Client: Which surface of the target, a bacterial PIN domain protein, does this 74-residue minibinder cover?

Target: MKKMLVYVDASVVGGCDDVEFAKDSLALWRLFIEGRYVMVLSEHTLRELAGAPGQVRRRPMEVPQEHRVLLADNDEAHALAEAYLEHRIVGPGSRADCLHVALAVVSECDALVSWNFKHIVNLGRIRLFNAVSMEKGYRPIEIRSPKEMLPDEEEI

Starting binder: MLIKRFKLKDGSTASAAFLYMSPNGDDDDGDNTEGKVPLPLGVMADTRREILAVLSDPGIQQSIRDFAEEERRR

This is the structural model for those sequences.
Amino acid sequence: MKKMLVYVDASVVGGCDDVEFAKDSLALWRLFIEGRYVMVLSEHTLRELAGAPGQVRRRPMEVPQEHRVLLADNDEAHALAEAYLEHRIVGPGSRADCLHVALAVVSECDALVSWNFKHIVNLGRIRLFNAVSMEKGYRPIEIRSPKEMLPDEEEI
Amino acid sequence: MLIKRFKLKDGSTASAAFLYMSPNGDDDDGDNTEGKVPLPLGVMADTRREILAVLSDPGIQQSIRDFAEEERRR
Repeated sequence: MKKMLVYVDASVVGGCDDVEFAKDSLALWRLFIEGRYVMVLSEHTLRELAGAPGQVRRRPMEVPQEHRVLLADNDEAHALAEAYLEHRIVGPGSRADCLHVALAVVSECDALVSWNFKHIVNLGRIRLFNAVSMEKGYRPIEIRSPKEMLPDEEEI
Repeated sequence: MLIKRFKLKDGSTASAAFLYMSPNGDDDDGDNTEGKVPLPLGVMADTRREILAVLSDPGIQQSIRDFAEEERRR
């Protein structure tokens, strides 16, 4: 049975300790801990977390090591991120967001999960990212918020 | 951050990354590892195929735990 590979950016990790996002972020963390999804982080995610409080930086280690993987940086992902910028999907100050999407696409994760509604988890942006990815020969990727990854509520 | 190489069951090698942190969770801005524990961040991979190979190798997971435990005892 195939497990879903779920790429997370720094916003999801930080969301575990952010009052606005904690409920859904921690619910997703429980799914990673249980092994329902494989948590995929990148060196890029870790670089963004370097300035975060220690409690945030420890959150990935709560997930068992068998349920998480670290993506190495790679030139193919950087090239795709440049293509996203060349197509003006986001402004040039948002290269970091493009790199998250590119890393998830190039490594063929099943989903990218983020709280970044402004530049990533936004219908218009999602459509443009996937259009450019397909133009470059990659498959489109699911881009969702943590809330969208949670099981549905049970009906009475 | 520490990177250490490990051998997979098929004879190939993989790298794993470790983060040195104080047991209390204090932030660390330097290279000083004294008094800190190496926490495994995970096996490094580039591709879906590599990710799946790593996740299916229980020996590498145990080797990573053994390394972290030995470093902790120093």

Consultant: It covers an exposed strand and its surroundings. The binder's third strand pairs with the target's backbone around L70 and A72. On one side it meets the target helix bearing R57, R58 and M61; on the other, target L5, V38 and V69. All structures and binding outcomes here are computed estimates, not measurements. Each design is compared with the baseline, the best one so far.

Client: Binder L19 and I64 rest against target M61 and Q65, and binder R65 forms a salt bridge with target E66. Is binding lost with L19I+I64A+R65H?

Consultant: Yes, predicted binding declines, and no reliable pose emerges. Poorer packing and a lost charge pair could both contribute, but their effects can't be separated.

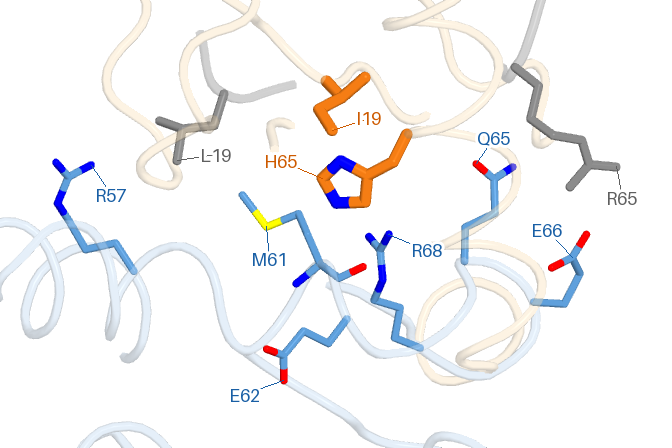
R65H and L19I overlaid on the baseline's pose near target M61, Q65 and E66, with old side chains gray, new ones orange and target residues blue. Each close-up shows one of several predicted models, with close polar atoms joined by dashes; the discussion ignores those that don't recur across predictions.

Client: Binder M21 contacts target R58, M44 contacts target E43, L70 and A72, and D46 grazes the target around A72. True or false: M21I+M44I+D46N strengthens binding.

Consultant: False; modelled binding is essentially unchanged. I21 and N46 only brush the target. I44 loses target E43 but keeps L70 and A72, perhaps the more useful contacts.

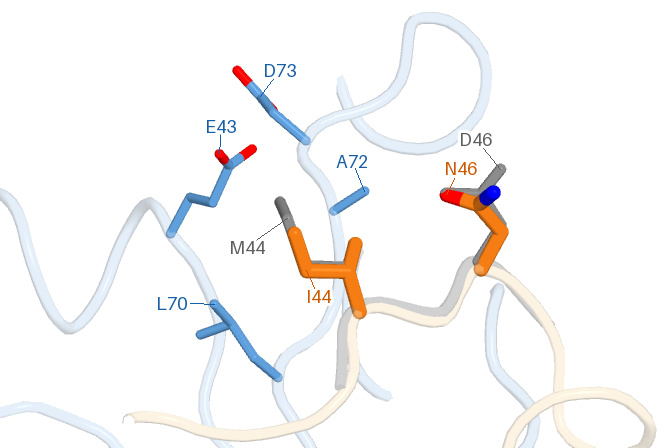
M44I and D46N beside target E43, L70 and A72.

Client: Binder L55, in the first helix, lies against target V38 and V69. Would L55P bind weaker or stronger?

Consultant: Probably neither; the predictions are roughly equal. P55 keeps only target V69, and binder Q61 loses its hydrogen bonds. Proline usually strains a helix, but new packing against target E43, L46 and P60 may compensate.

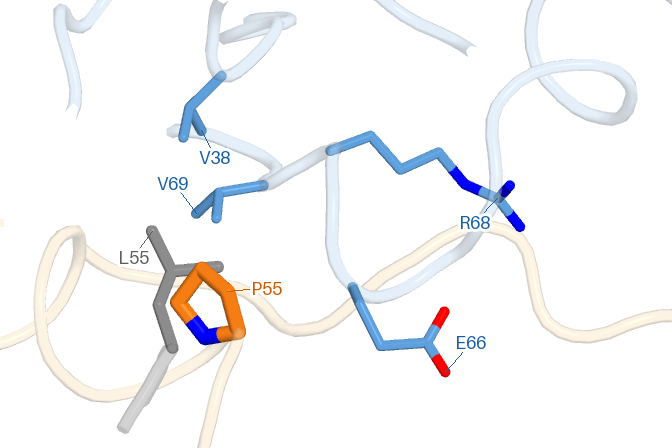
L55P beside target V38 and V69.

Client: Could R65Q, replacing the salt-bridge partner of target E66, boost affinity?

Consultant: No, predicted binding stays level. The glutamine merely skims target Q65, so the salt bridge looks dispensable, as charge pairs competing with water often are.

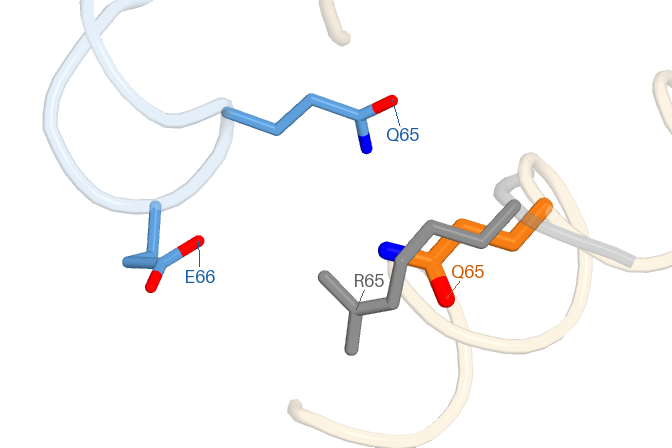
R65Q near target Q65 and E66.

Client: Binder M21 leans on target R58. Is binding lost with M21W?

Consultant: No, it's predicted to hold. Tryptophan leans on the same arginine, while binder Q61 loses packing with target Q65. The extra bulk apparently finds no new partner.

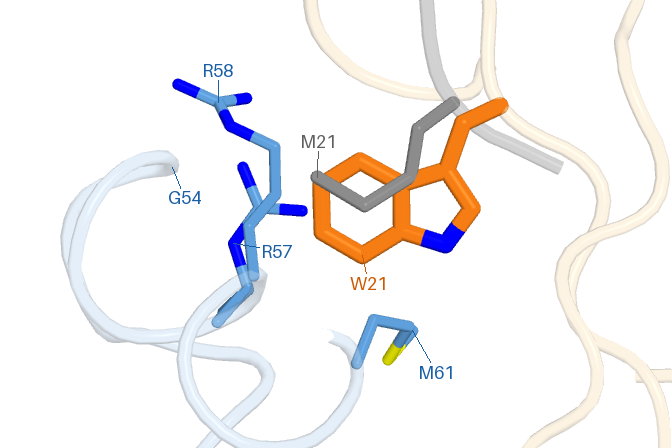
M21W near target R57, R58 and M61.

Client: Binder M1 hardly reaches target E43 and L46. True or false: M1N strengthens binding.

Consultant: False; computed binding barely moves. N1 has no lasting contact, although binder D28 gains a salt bridge with target R57. The methionine probably has little to lose.

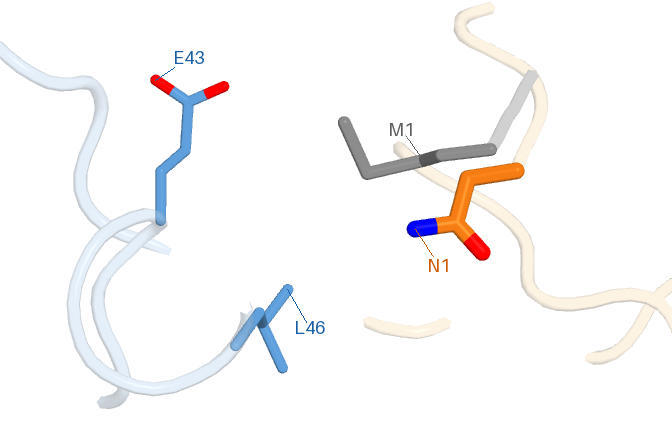
M1N near target E43 and L46.

Client: In the baseline, D28 has no stable partner, A45 makes backbone hydrogen bonds with target L70 and A72, and R65 pairs with target E66. Would D28A+A45P+R65V bind weaker or stronger?

Consultant: Weaker, the prediction says, with no dependable pose. A45P is my suspect, since proline lacks the amide hydrogen used in strand pairing, but this design doesn't isolate it.

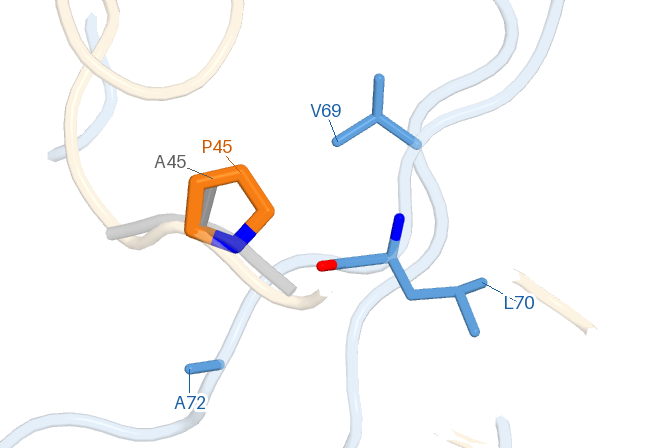
A45P beside target V69, L70 and A72.

Client: Binder M21 touches target R58, L39 touches target M61, and M44 spans target E43, L70 and A72. Could M21I+L39V+M44I boost affinity?

Consultant: No, it's expected to stay level. I21 and V39 both meet target M61, and I44 retains target L70 and A72. These branched residues suit strands and seem to preserve enough hydrophobic contact.

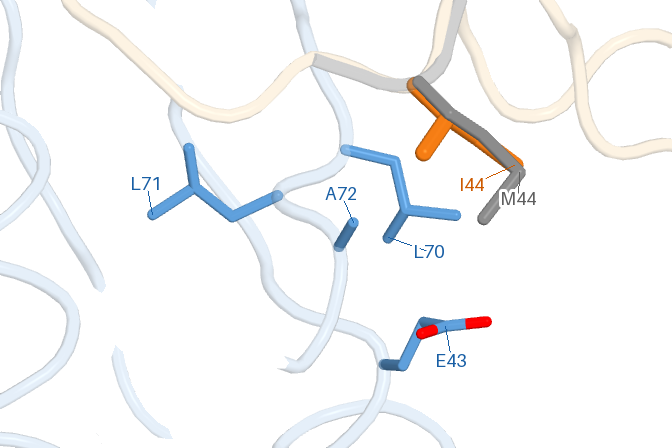
M44I near target E43, L70 and A72.

Client: Binder R48 sits near target K2, presses against L5 and E108, hydrogen-bonds to the backbone of S107 and E108, and forms a salt bridge with D110. Is binding lost with R48F?

Consultant: Yes, modelled binding declines, and the binder can't be placed with confidence. Phenylalanine offers packing but neither charge nor side-chain hydrogen bonds, which this acidic loop probably needs.

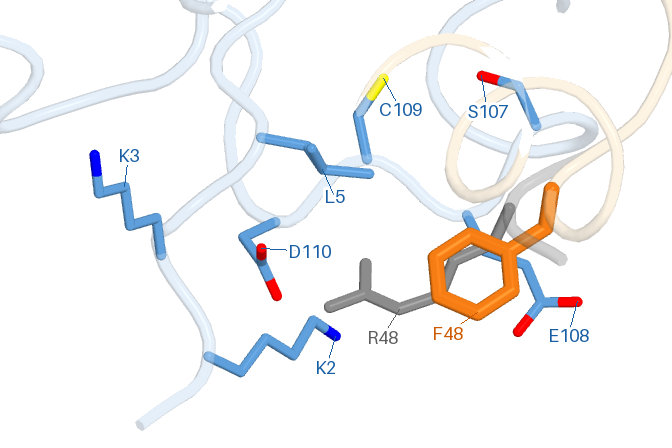
R48F among target L5, S107, E108 and D110.

Client: Binder L39 rests on target M61. True or false: L39M strengthens binding.

Consultant: False; the prediction is about the same. M39 keeps that contact and binder M21 joins it. The spot seems to accept various aliphatic shapes.

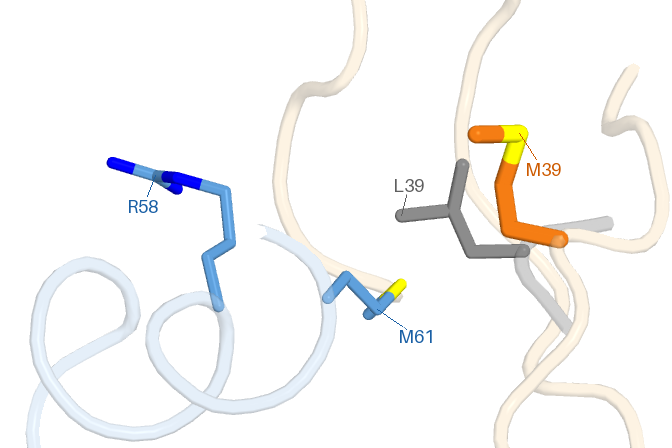
L39M beside target R58 and M61.

Client: R65E reverses the charge paired with target E66. Would it bind weaker or stronger than the baseline?

Consultant: Probably neither, as modelled. The glutamate just brushes target Q65; binder Q61 loses target E66, while binder L19 gains target R57. Again, the charge here appears unimportant.

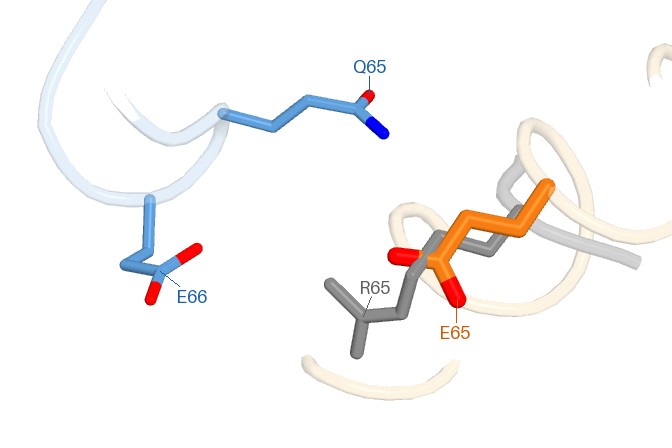
R65E near target Q65 and E66.

Client: Binder D27, in a loop, lies against target R57 in a salt bridge. Could D27N boost affinity?

Consultant: No, computed binding stays level. Asparagine hydrogen-bonds to the same arginine, plausibly making up for the lost charge pair.

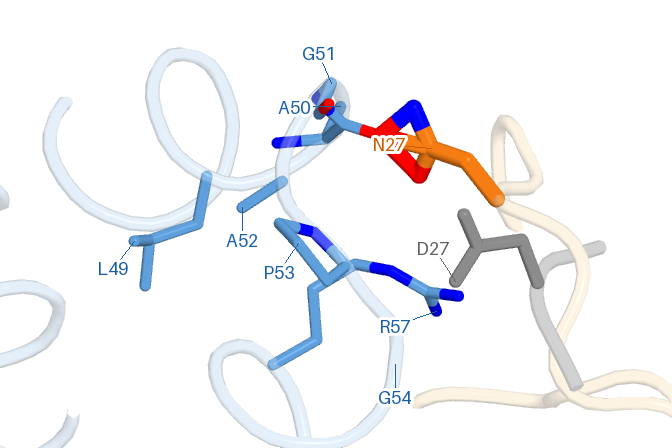
D27N near target G54 and R57.

Client: Binder M21 contacts target R58, P23 has no regular partner, and Q61 hydrogen-bonds to target Q65 while touching target E66. Is binding lost with M21D+P23E+Q61S?

Consultant: No, it's preserved in the prediction. D21 forms a salt bridge with target R58, E23 stays free, and S61 keeps only target E66. Gains and losses may cancel.

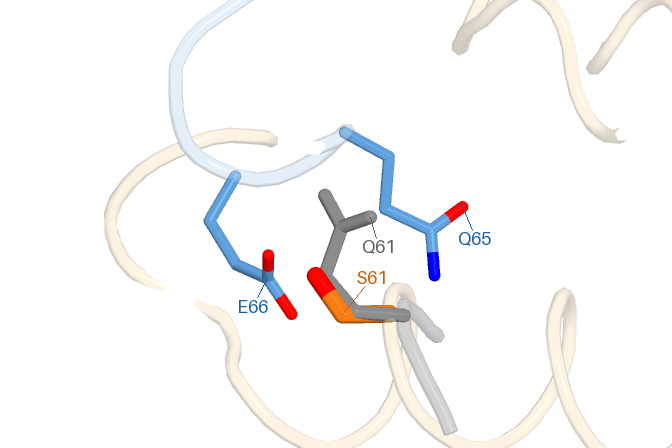
Q61S beside target Q65 and E66.

Client: Binder V43 pairs with the backbone of target L70, D46 grazes target L71, A72, N74 and S107, and I64 touches target Q65. True or false: V43P+D46T+I64M strengthens binding.

Consultant: True, predicted binding improves, and this becomes the baseline. T46 settles against target N74, while P43 only skims target L70 and M64 has no consistent contact. Elsewhere, packing appears on target E43, L46 and R58, while binder I51 and Q61 lose contacts. Threonine's fit may help, but no single mutation can take the credit.

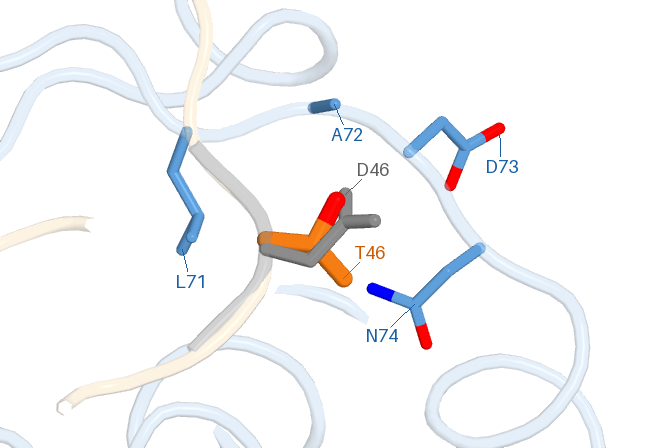
D46T near target A72 and N74.

Client: Binder L55 touches target V38 and V69. Would L55M bind weaker or stronger than this new baseline?

Consultant: Likely neither; they're predicted to be roughly equal, so leucine stays. Methionine also reaches target E66, H67 and R68, but binder L19 and G25 lose hold of target R58, possibly offsetting that.

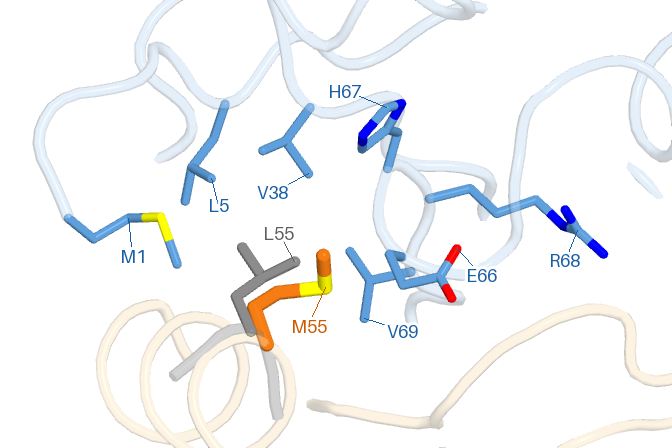
L55M among target V38, E66, H67, R68 and V69.

Client: Binder I60, in the second helix, has no persistent target contact. Could I60L boost affinity?

Consultant: Yes, it's predicted to, and it's carried forward. L60 also stays off the target, so direct contact doesn't explain this. Binder P40 gains target Q65, I51 regains target L71, and P43 bonds to target L70's backbone, while packing on target E43, L46 and R58 recedes. Leucine favors helices and may seat the binder better.

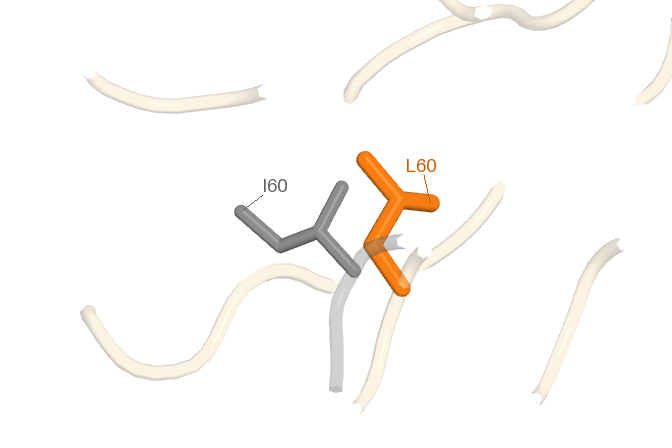
I60L, with no target residue close enough to draw.

Client: Binder G42, in the third strand, scarcely meets target R68. Is binding lost with G42A?

Consultant: No, modelled binding rises, and the mutation is kept. A42 nestles against target R68, V69 and L70, though binder L41 loses target L70 and binder R48 nears the like-charged target R139. The methyl probably fills a gap and steadies a strand that glycine leaves flexible.

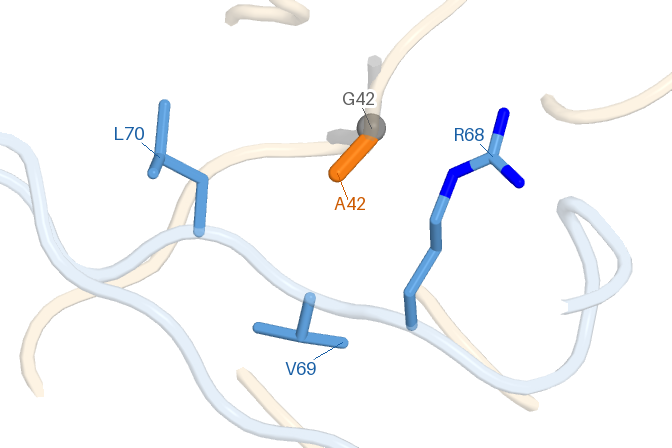
G42A beside target R68, V69 and L70.

Client: Which design ranks best overall?

Consultant: The one carrying G42A+V43P+D46T+I60L+I64M. It's predicted to bind far better than the start, with a confidently modelled interface.

Final binder: MLIKRFKLKDGSTASAAFLYMSPNGDDDDGDNTEGKVPLPLAPMATTRREILAVLSDPGLQQSMRDFAEEERRR

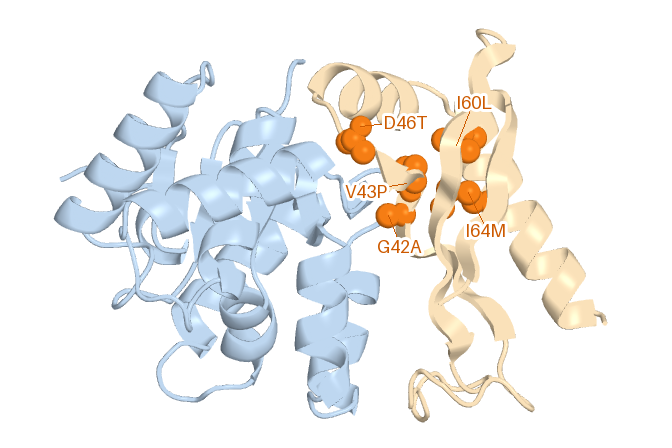
The final complex, target pale blue and binder pale orange, with side chains that differ from the start as orange spheres.

Client: So what does this target want from a binder?

Consultant: The predictions favor a strand, binder positions 40 to 45, hydrogen-bonded along target R68 to A72, with alanine rather than glycine at 42. They favor arginine at binder 48 facing target E108 and D110, and leucine at binder 60 as indirect support. Hydrophobic binder residues at 39, 41, 44, 51 and 55 cover target M61, L70, L5 and V69, with some freedom of shape at 39, 44 and 55. Binder P43, T46 and M64 are supported only as a group.

Changes tried at binder 1, 21, 27 and 65 alone make little predicted difference. Avoid phenylalanine at 48, and be wary of L19I+I64A+R65H. Judge proline by position: at 43 it still bonds to the target's backbone, presumably through its carbonyl, whereas 45 probably needs its amide hydrogen.